Interviewer: What kind of surface does this nanobody cover on its target, an HPt domain-containing protein from Arthrobacter?

The target sequence is: MNTSSLPLVSMDSLRELEESLDGQSVLCRGFVHRYVQMWPQRLCRIKVAVNSHQWDEATEAALSLFSSSAMVGAEQLGQLAGDLVELLKQRHFEGASDYLAALALCGDRTAVELEDSYVQSTA

The starting nanobody is: QLQLVESGGGLVQAGGSMRLSCAASGSNDDYIMGWHRQAPGKQRELVAAIMGDYTLDTDSVKGRFTISRDNTKNTVYLQMNSLKVEDTAVYYCARFEWDKRLKIYWGQGTQVTVSS

Predicted structure:
Amino acid sequence: MNTSSLPLVSMDSLRELEESLDGQSVLCRGFVHRYVQMWPQRLCRIKVAVNSHQWDEATEAALSLFSSSAMVGAEQLGQLAGDLVELLKQRHFEGASDYLAALALCGDRTAVELEDSYVQSTA
Amino acid sequence: QLQLVESGGGLVQAGGSMRLSCAASGSNDDYIMGWHRQAPGKQRELVAAIMGDYTLDTDSVKGRFTISRDNTKNTVYLQMNSLKVEDTAVYYCARFEWDKRLKIYWGQGTQVTVSS
């Protein structure tokens, strides 16, 4: 009945974004490409905030990643960003720090998948 | 609550230029902001969009329109050059926002009329 895993990238979500942009697939690919380009800075923002114990900033950075990931169908990365928000709100700060490696790996894989499977794809 | 307020529309001669403004309460770089237009008897269409410092303009305006943003004023602009009579439309500012689903929030629109 239910799967227990999320896809790395949801093509249904990307289709929805394209439709909201009047079917402008070139524009949509451009925005997704920008999301991919921003990933290193989003990760850096989270890492810096967590490592300097700026917990409100870490929560804001994680929420920002969650929102932008949802828009482009990055479902696994979005889930991890949401999990990080919850750890920070529960003040499980050691867990939040340990979570950064998983977040970085997932985000790196997500960026590659979006670039290869969507941004570079021509239909 | 989000408010989008367009301004800058009016009457302009063909070949002229005009800049539209959209003041947004609380907008930030994580949202796609867009300008759309609706000419009489036609469907509303996207003409330009921006997210963060990344901008894209549609081919429908052939690079005559440029979208930009001033984050210190939470304002998005549409610079329209080399205006043609067929650019006559109501122009709408839009914000794309994720809230359980993708939603588009619209301003009230500003009329642009291009006369020959």

Designer: A mostly helical one, mixing hydrophobic side chains with serines and charged residues. The structures and binding effects here are computed predictions, not experimental findings. Numbering runs sequentially along each chain, without an antibody scheme. Each candidate carries substitutions in the binder and is compared with the baseline, the best design so far.

Interviewer: Does I32W in CDR1, together with T58W in CDR2, improve affinity?

Designer: The starting binder has no reliable placement, so its contacts are unknown. Predicted affinity drops. The candidate's placement is also uncertain, and neither tryptophan can be singled out.

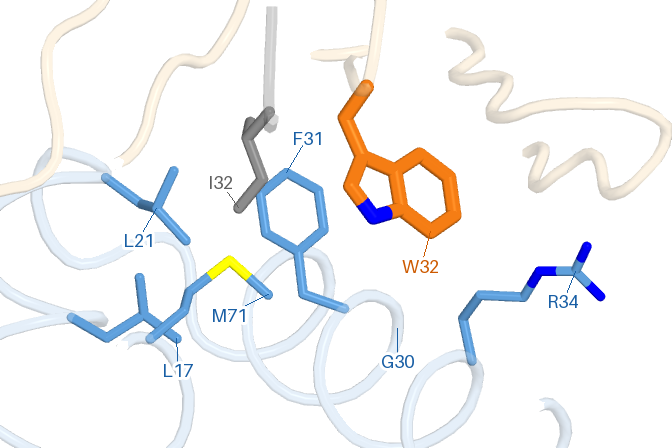
I32W, old side chain gray and new orange, with target residues including L17, F31 and M71 in blue. Only one of the repeated predictions is pictured each time, with dashes for its possible hydrogen bonds; the description keeps to bonds found in a majority of the models.

Interviewer: Does A49Y, in CDR2, bind less or more avidly than the baseline?

Designer: Less avidly, by prediction. Tyrosine adds considerable bulk, but there are no dependable contacts to explain the loss.

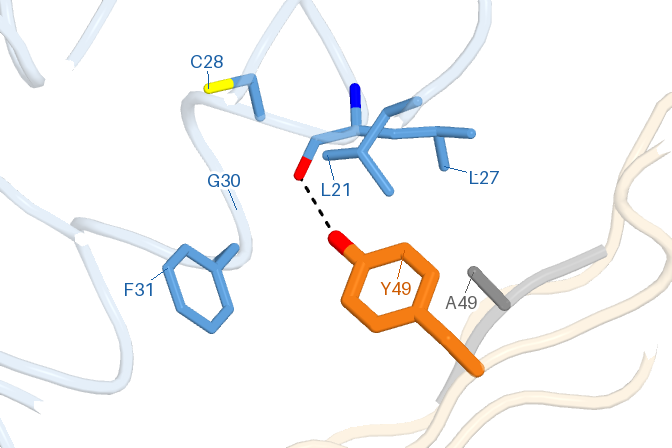
A49Y with target L21, L27 and F31.

Interviewer: Does M51E, in CDR2, improve complementarity?

Designer: No, modelled binding worsens. A charge replaces a hydrophobic side chain, though its surroundings remain unresolved.

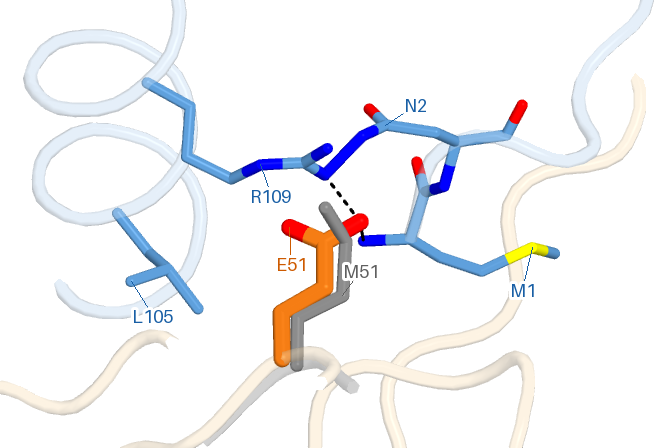
M51E, the old binder laid onto the new pose, with target M1, N2, L105 and R109.

Interviewer: Could you tell me whether F96Y, in CDR3, improves affinity?

Designer: No, computed affinity drops. Only a hydroxyl is added, and without a trustworthy pose the cause is unclear.

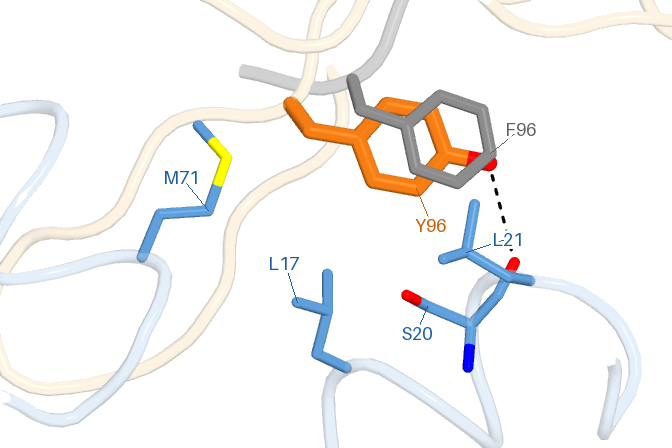
F96Y with target L17, S20, L21 and M71.

Interviewer: With D57Y in CDR2 and W98D in CDR3, does the candidate bind less or more avidly?

Designer: It is expected to bind less avidly. One loop gains an aromatic ring and the other loses one, but their effects cannot be separated, and the pose stays doubtful.

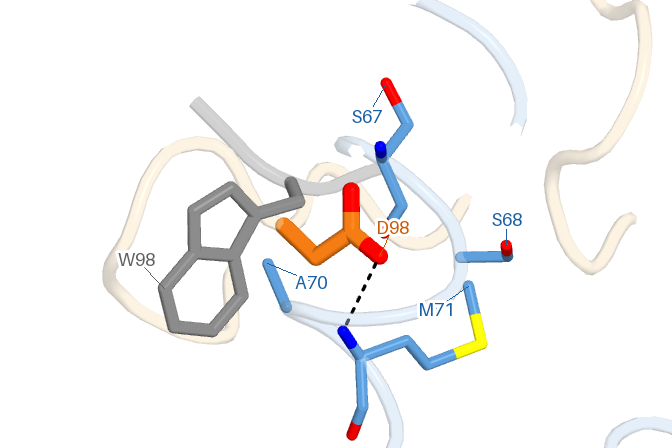
W98D with target S67, S68, A70 and M71.

Interviewer: Does D53W in CDR2, paired with F96Q, improve the fit?

Designer: No, predicted binding worsens. Again the binder has no settled position, and either substitution could be responsible.

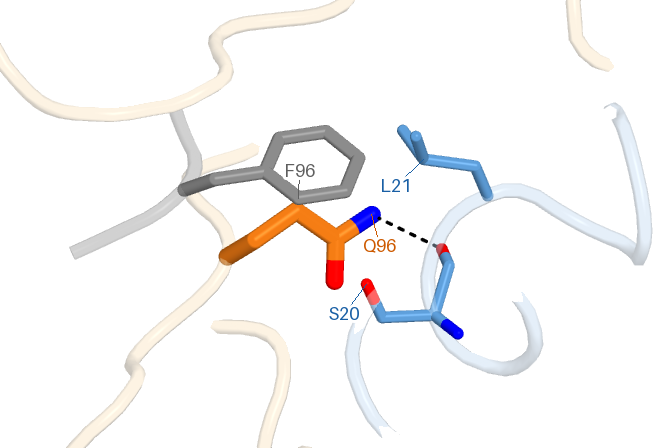
F96Q with target S20 and L21.

Interviewer: Does affinity improve when A49Y comes with M51Q?

Designer: No, modelled affinity drops, with the placement still uncertain. A49Y is unfavorable alone, so this says little about glutamine. The start remains the baseline.

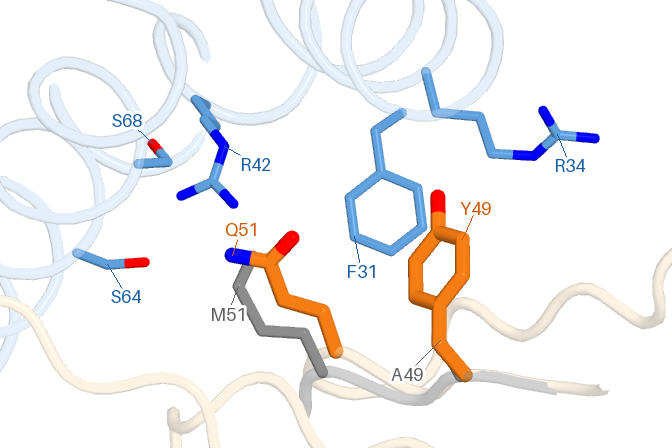
M51Q and A49Y, the old binder laid onto the new pose, with target F31, R34, R42, S64 and S68.

Interviewer: Does L56V in CDR2, with R101K in CDR3, make binding less or more avid?

Designer: More avid, in the prediction, and a credible pose emerges. Binder V56 rests against target L27 and F31, while binder K101 grazes target E16. The shorter valine may fit that hydrophobic patch more easily, but neither substitution is isolated. Both carry forward.

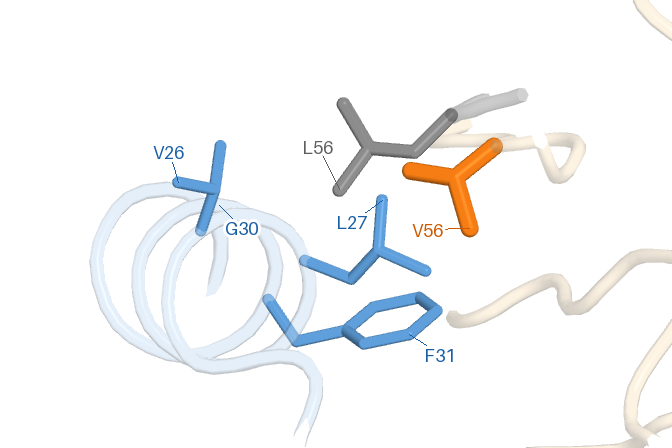
L56V with target V26, L27, G30 and F31.

Interviewer: Does V56G, removing the side chain that meets target L27 and F31, improve complementarity?

Designer: Yes, computed binding improves greatly, making this the baseline. Glycine only brushes target L27, but binder L46 now meets target D22, and binder T58 meets target Q24, while binder Y31 leaves target S67. Removing bulk plausibly lets neighboring parts of the binder settle closer, outweighing the lost contacts.

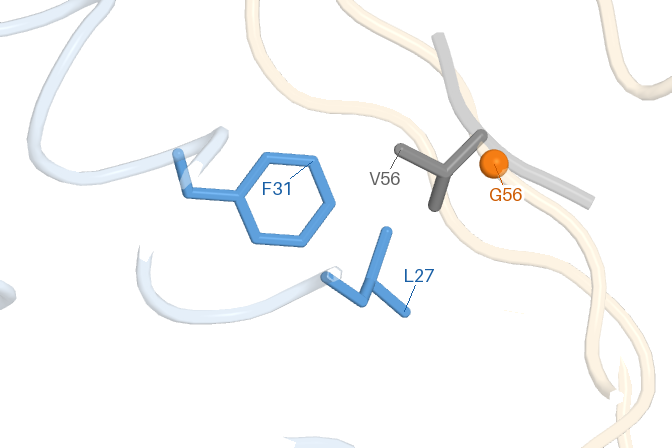
V56G with target L27 and F31.

Interviewer: Binder I32 nestles against target L17, F31 and M71. Does I32N improve affinity?

Designer: No, predicted affinity drops sharply, and the binder can no longer be placed reliably. Asparagine is similar in size, but its amide probably finds few hydrogen-bond partners among those hydrophobic side chains.

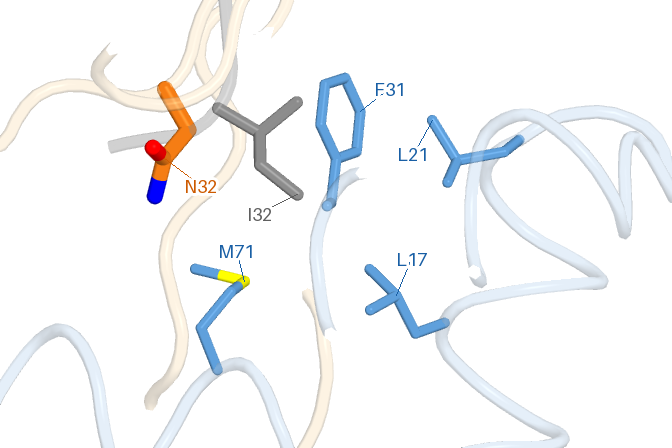
I32N, laid onto the earlier design's pose, with target L17, L21, F31 and M71.

Interviewer: Binder Y54, in CDR2, lies over target G30, F31 and R34. Does Y54L bind less or more avidly?

Designer: Less avidly, as modelled. Leucine reaches the same residues, so the contacts alone don't explain it. A flat ring may cover the helix better where the target's glycine leaves it exposed.

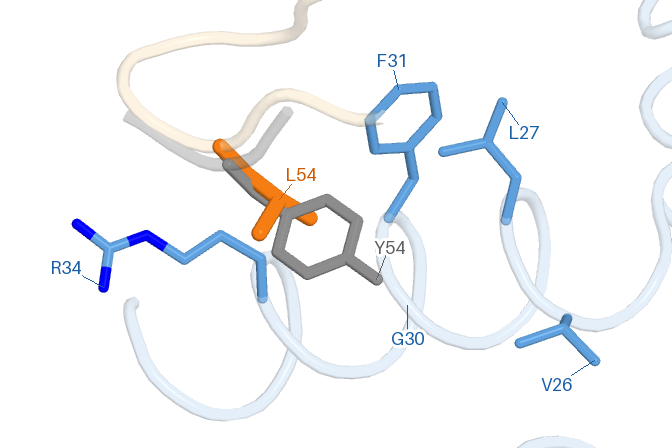
Y54L with target G30, F31 and R34.

Interviewer: Binder G52, in CDR2, has no consistent contact with the target. Does G52D improve complementarity?

Designer: Yes, predicted binding improves. The aspartate forms a salt bridge with target R42, and that added charge pairing likely explains the gain. G52D joins the baseline.

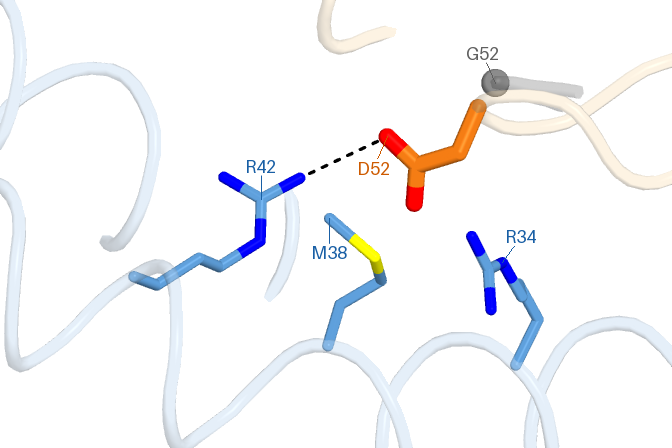
G52D with target R34, M38 and R42.

Interviewer: Binder A49 touches target F31. Could you tell me whether A49F improves affinity?

Designer: No, computed affinity falls steeply. Phenylalanine reaches target L27 as well as F31, but binder F96 loses target L21, and binder L102 loses its backbone hydrogen bond to target E16. The ring probably wedges the surfaces apart, which would also fit the A49Y result.

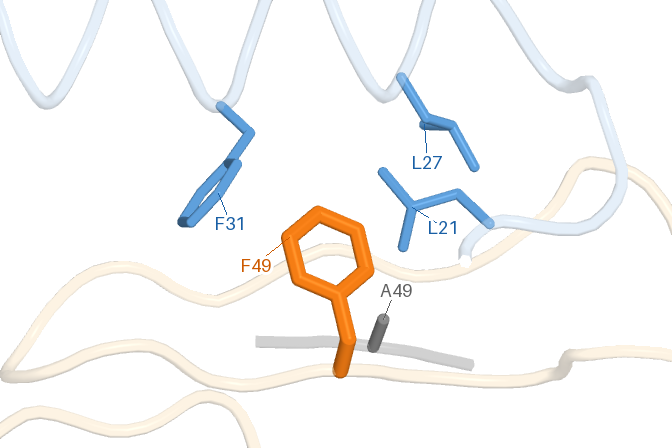
A49F with target L21, L27 and F31.

Interviewer: Binder M51 leans on target F31 and Y35. Does M51G bind less or more avidly?

Designer: Far less avidly, by prediction. Glycine keeps no lasting target contact, and the pose changes. Methionine seems to anchor the loop against those aromatic rings, a role the earlier glutamate and glutamine would presumably fill poorly.

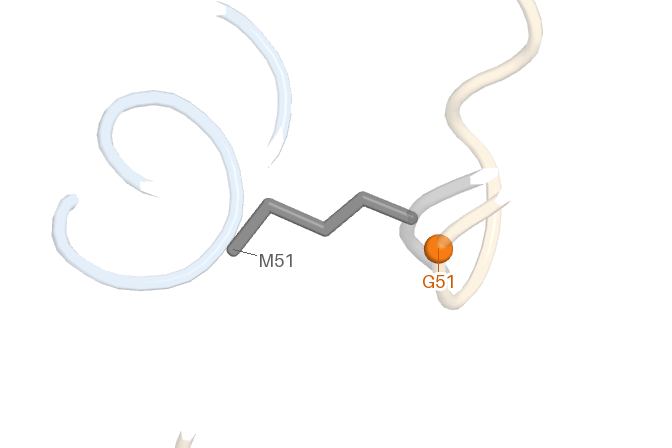
M51G, the old binder laid onto the new pose, with no target residue near enough to draw.

Interviewer: Binder G56 just skims target L27. Does G56D improve the fit?

Designer: No, modelled binding becomes much worse. Aspartate presses against target L27, and binder D30 stops packing against target S64. Restoring bulk may shift the binder, and a charge beside leucine is likely costly too.

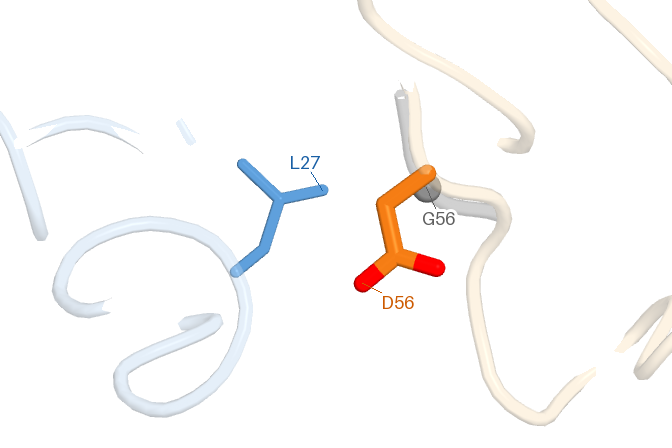
G56D with target L27.

Interviewer: Binder F96 sits against target S20 and L21. Does F96L improve affinity?

Designer: No, predicted affinity is about steady, so the baseline keeps phenylalanine. Leucine holds the same partners. Binder I104 gains contact with target S20, while binder L102 loses its backbone hydrogen bond to target E16. Hydrophobicity may matter more than aromaticity here, consistent with the earlier candidates carrying the more polar tyrosine and glutamine.

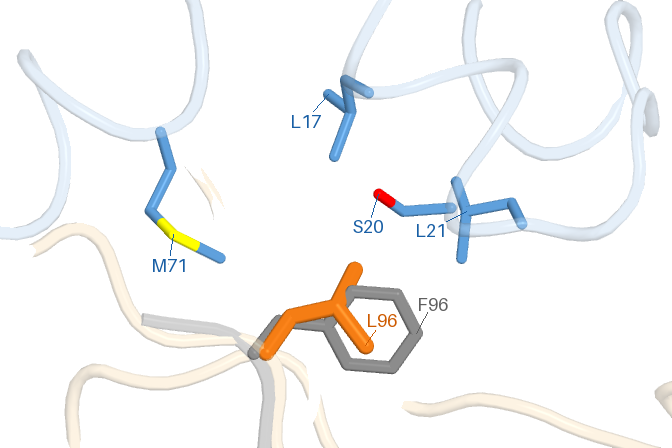
F96L with target L17, S20, L21 and M71.

Interviewer: Binder D30, in CDR1, forms a salt bridge with target R42 and touches and hydrogen-bonds to target S64, while binder G56 grazes target L27. Does D30Y with G56V bind less or more avidly?

Designer: It is expected to bind far less avidly. Tyrosine gives up the salt bridge, hydrogen-bonds to target E60 and lies against target L63 and S64. Valine again meets target L27 and F31. Binder I104 gains target S20, but binder T58 loses target Q24. Valine already compares poorly with glycine, so the tyrosine's share is unknown.

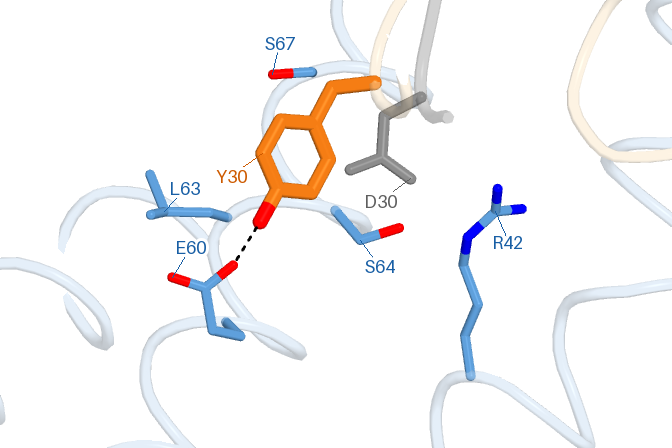
D30Y with target R42, E60, L63 and S64.

Interviewer: Binder T58 rests on target Q24. Does T58S improve complementarity?

Designer: No, computed binding worsens. Serine scarcely reaches target Q24, suggesting that threonine's methyl group supplies useful packing.

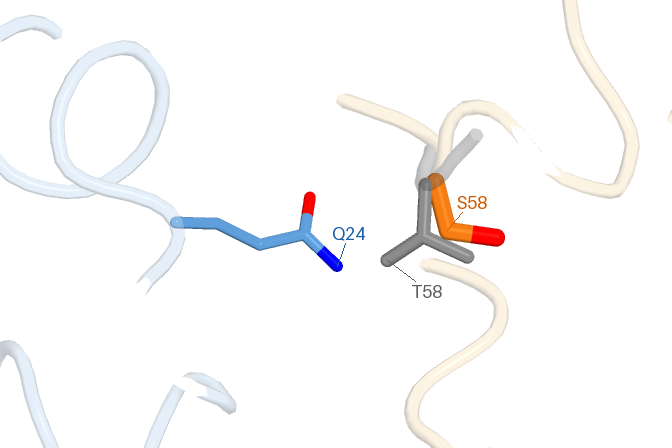
T58S with target Q24.

Interviewer: Which candidate is best overall?

Designer: The one carrying G52D, L56G and R101K relative to the start. It is predicted to bind far better, with a confidently modelled interface.

Its sequence is: QLQLVESGGGLVQAGGSMRLSCAASGSNDDYIMGWHRQAPGKQRELVAAIMDDYTGDTDSVKGRFTISRDNTKNTVYLQMNSLKVEDTAVYYCARFEWDKKLKIYWGQGTQVTVSS

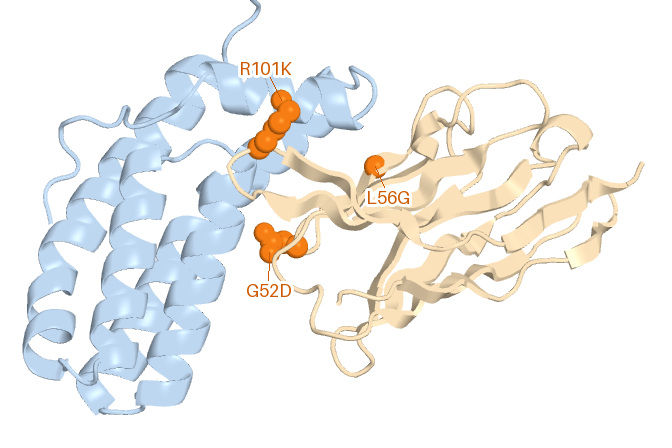
The final complex, target pale blue and binder pale orange, with side chains that differ from the start as orange spheres.

Interviewer: What does this target want from a binder?

Designer: The predictions favor hydrophobic cover for the patch around target F31, using binder I32 and M51, the ring of Y54 and a small A49. Binder position 96 suits phenylalanine or leucine against target S20 and L21, and position 58 prefers threonine to serine beside target Q24.

They also favor acidic side chains facing the arginines: binder D30 and D52 pair with target R42, and binder D53 with target R34, though only D52 is tested alone. Other modelled contacts likewise lack a separate test. Binder W98 covers target S13, E16 and A70, while binder L46, in the framework, and L102 add packing and backbone hydrogen bonds to target D22 and E16, respectively.

The predictions disfavor polar replacements at binder positions 32, 51 and 96, removing the side chain at 51, and aromatic rings at 49. At binder position 56 they favor glycine, even though larger residues touch more of the target.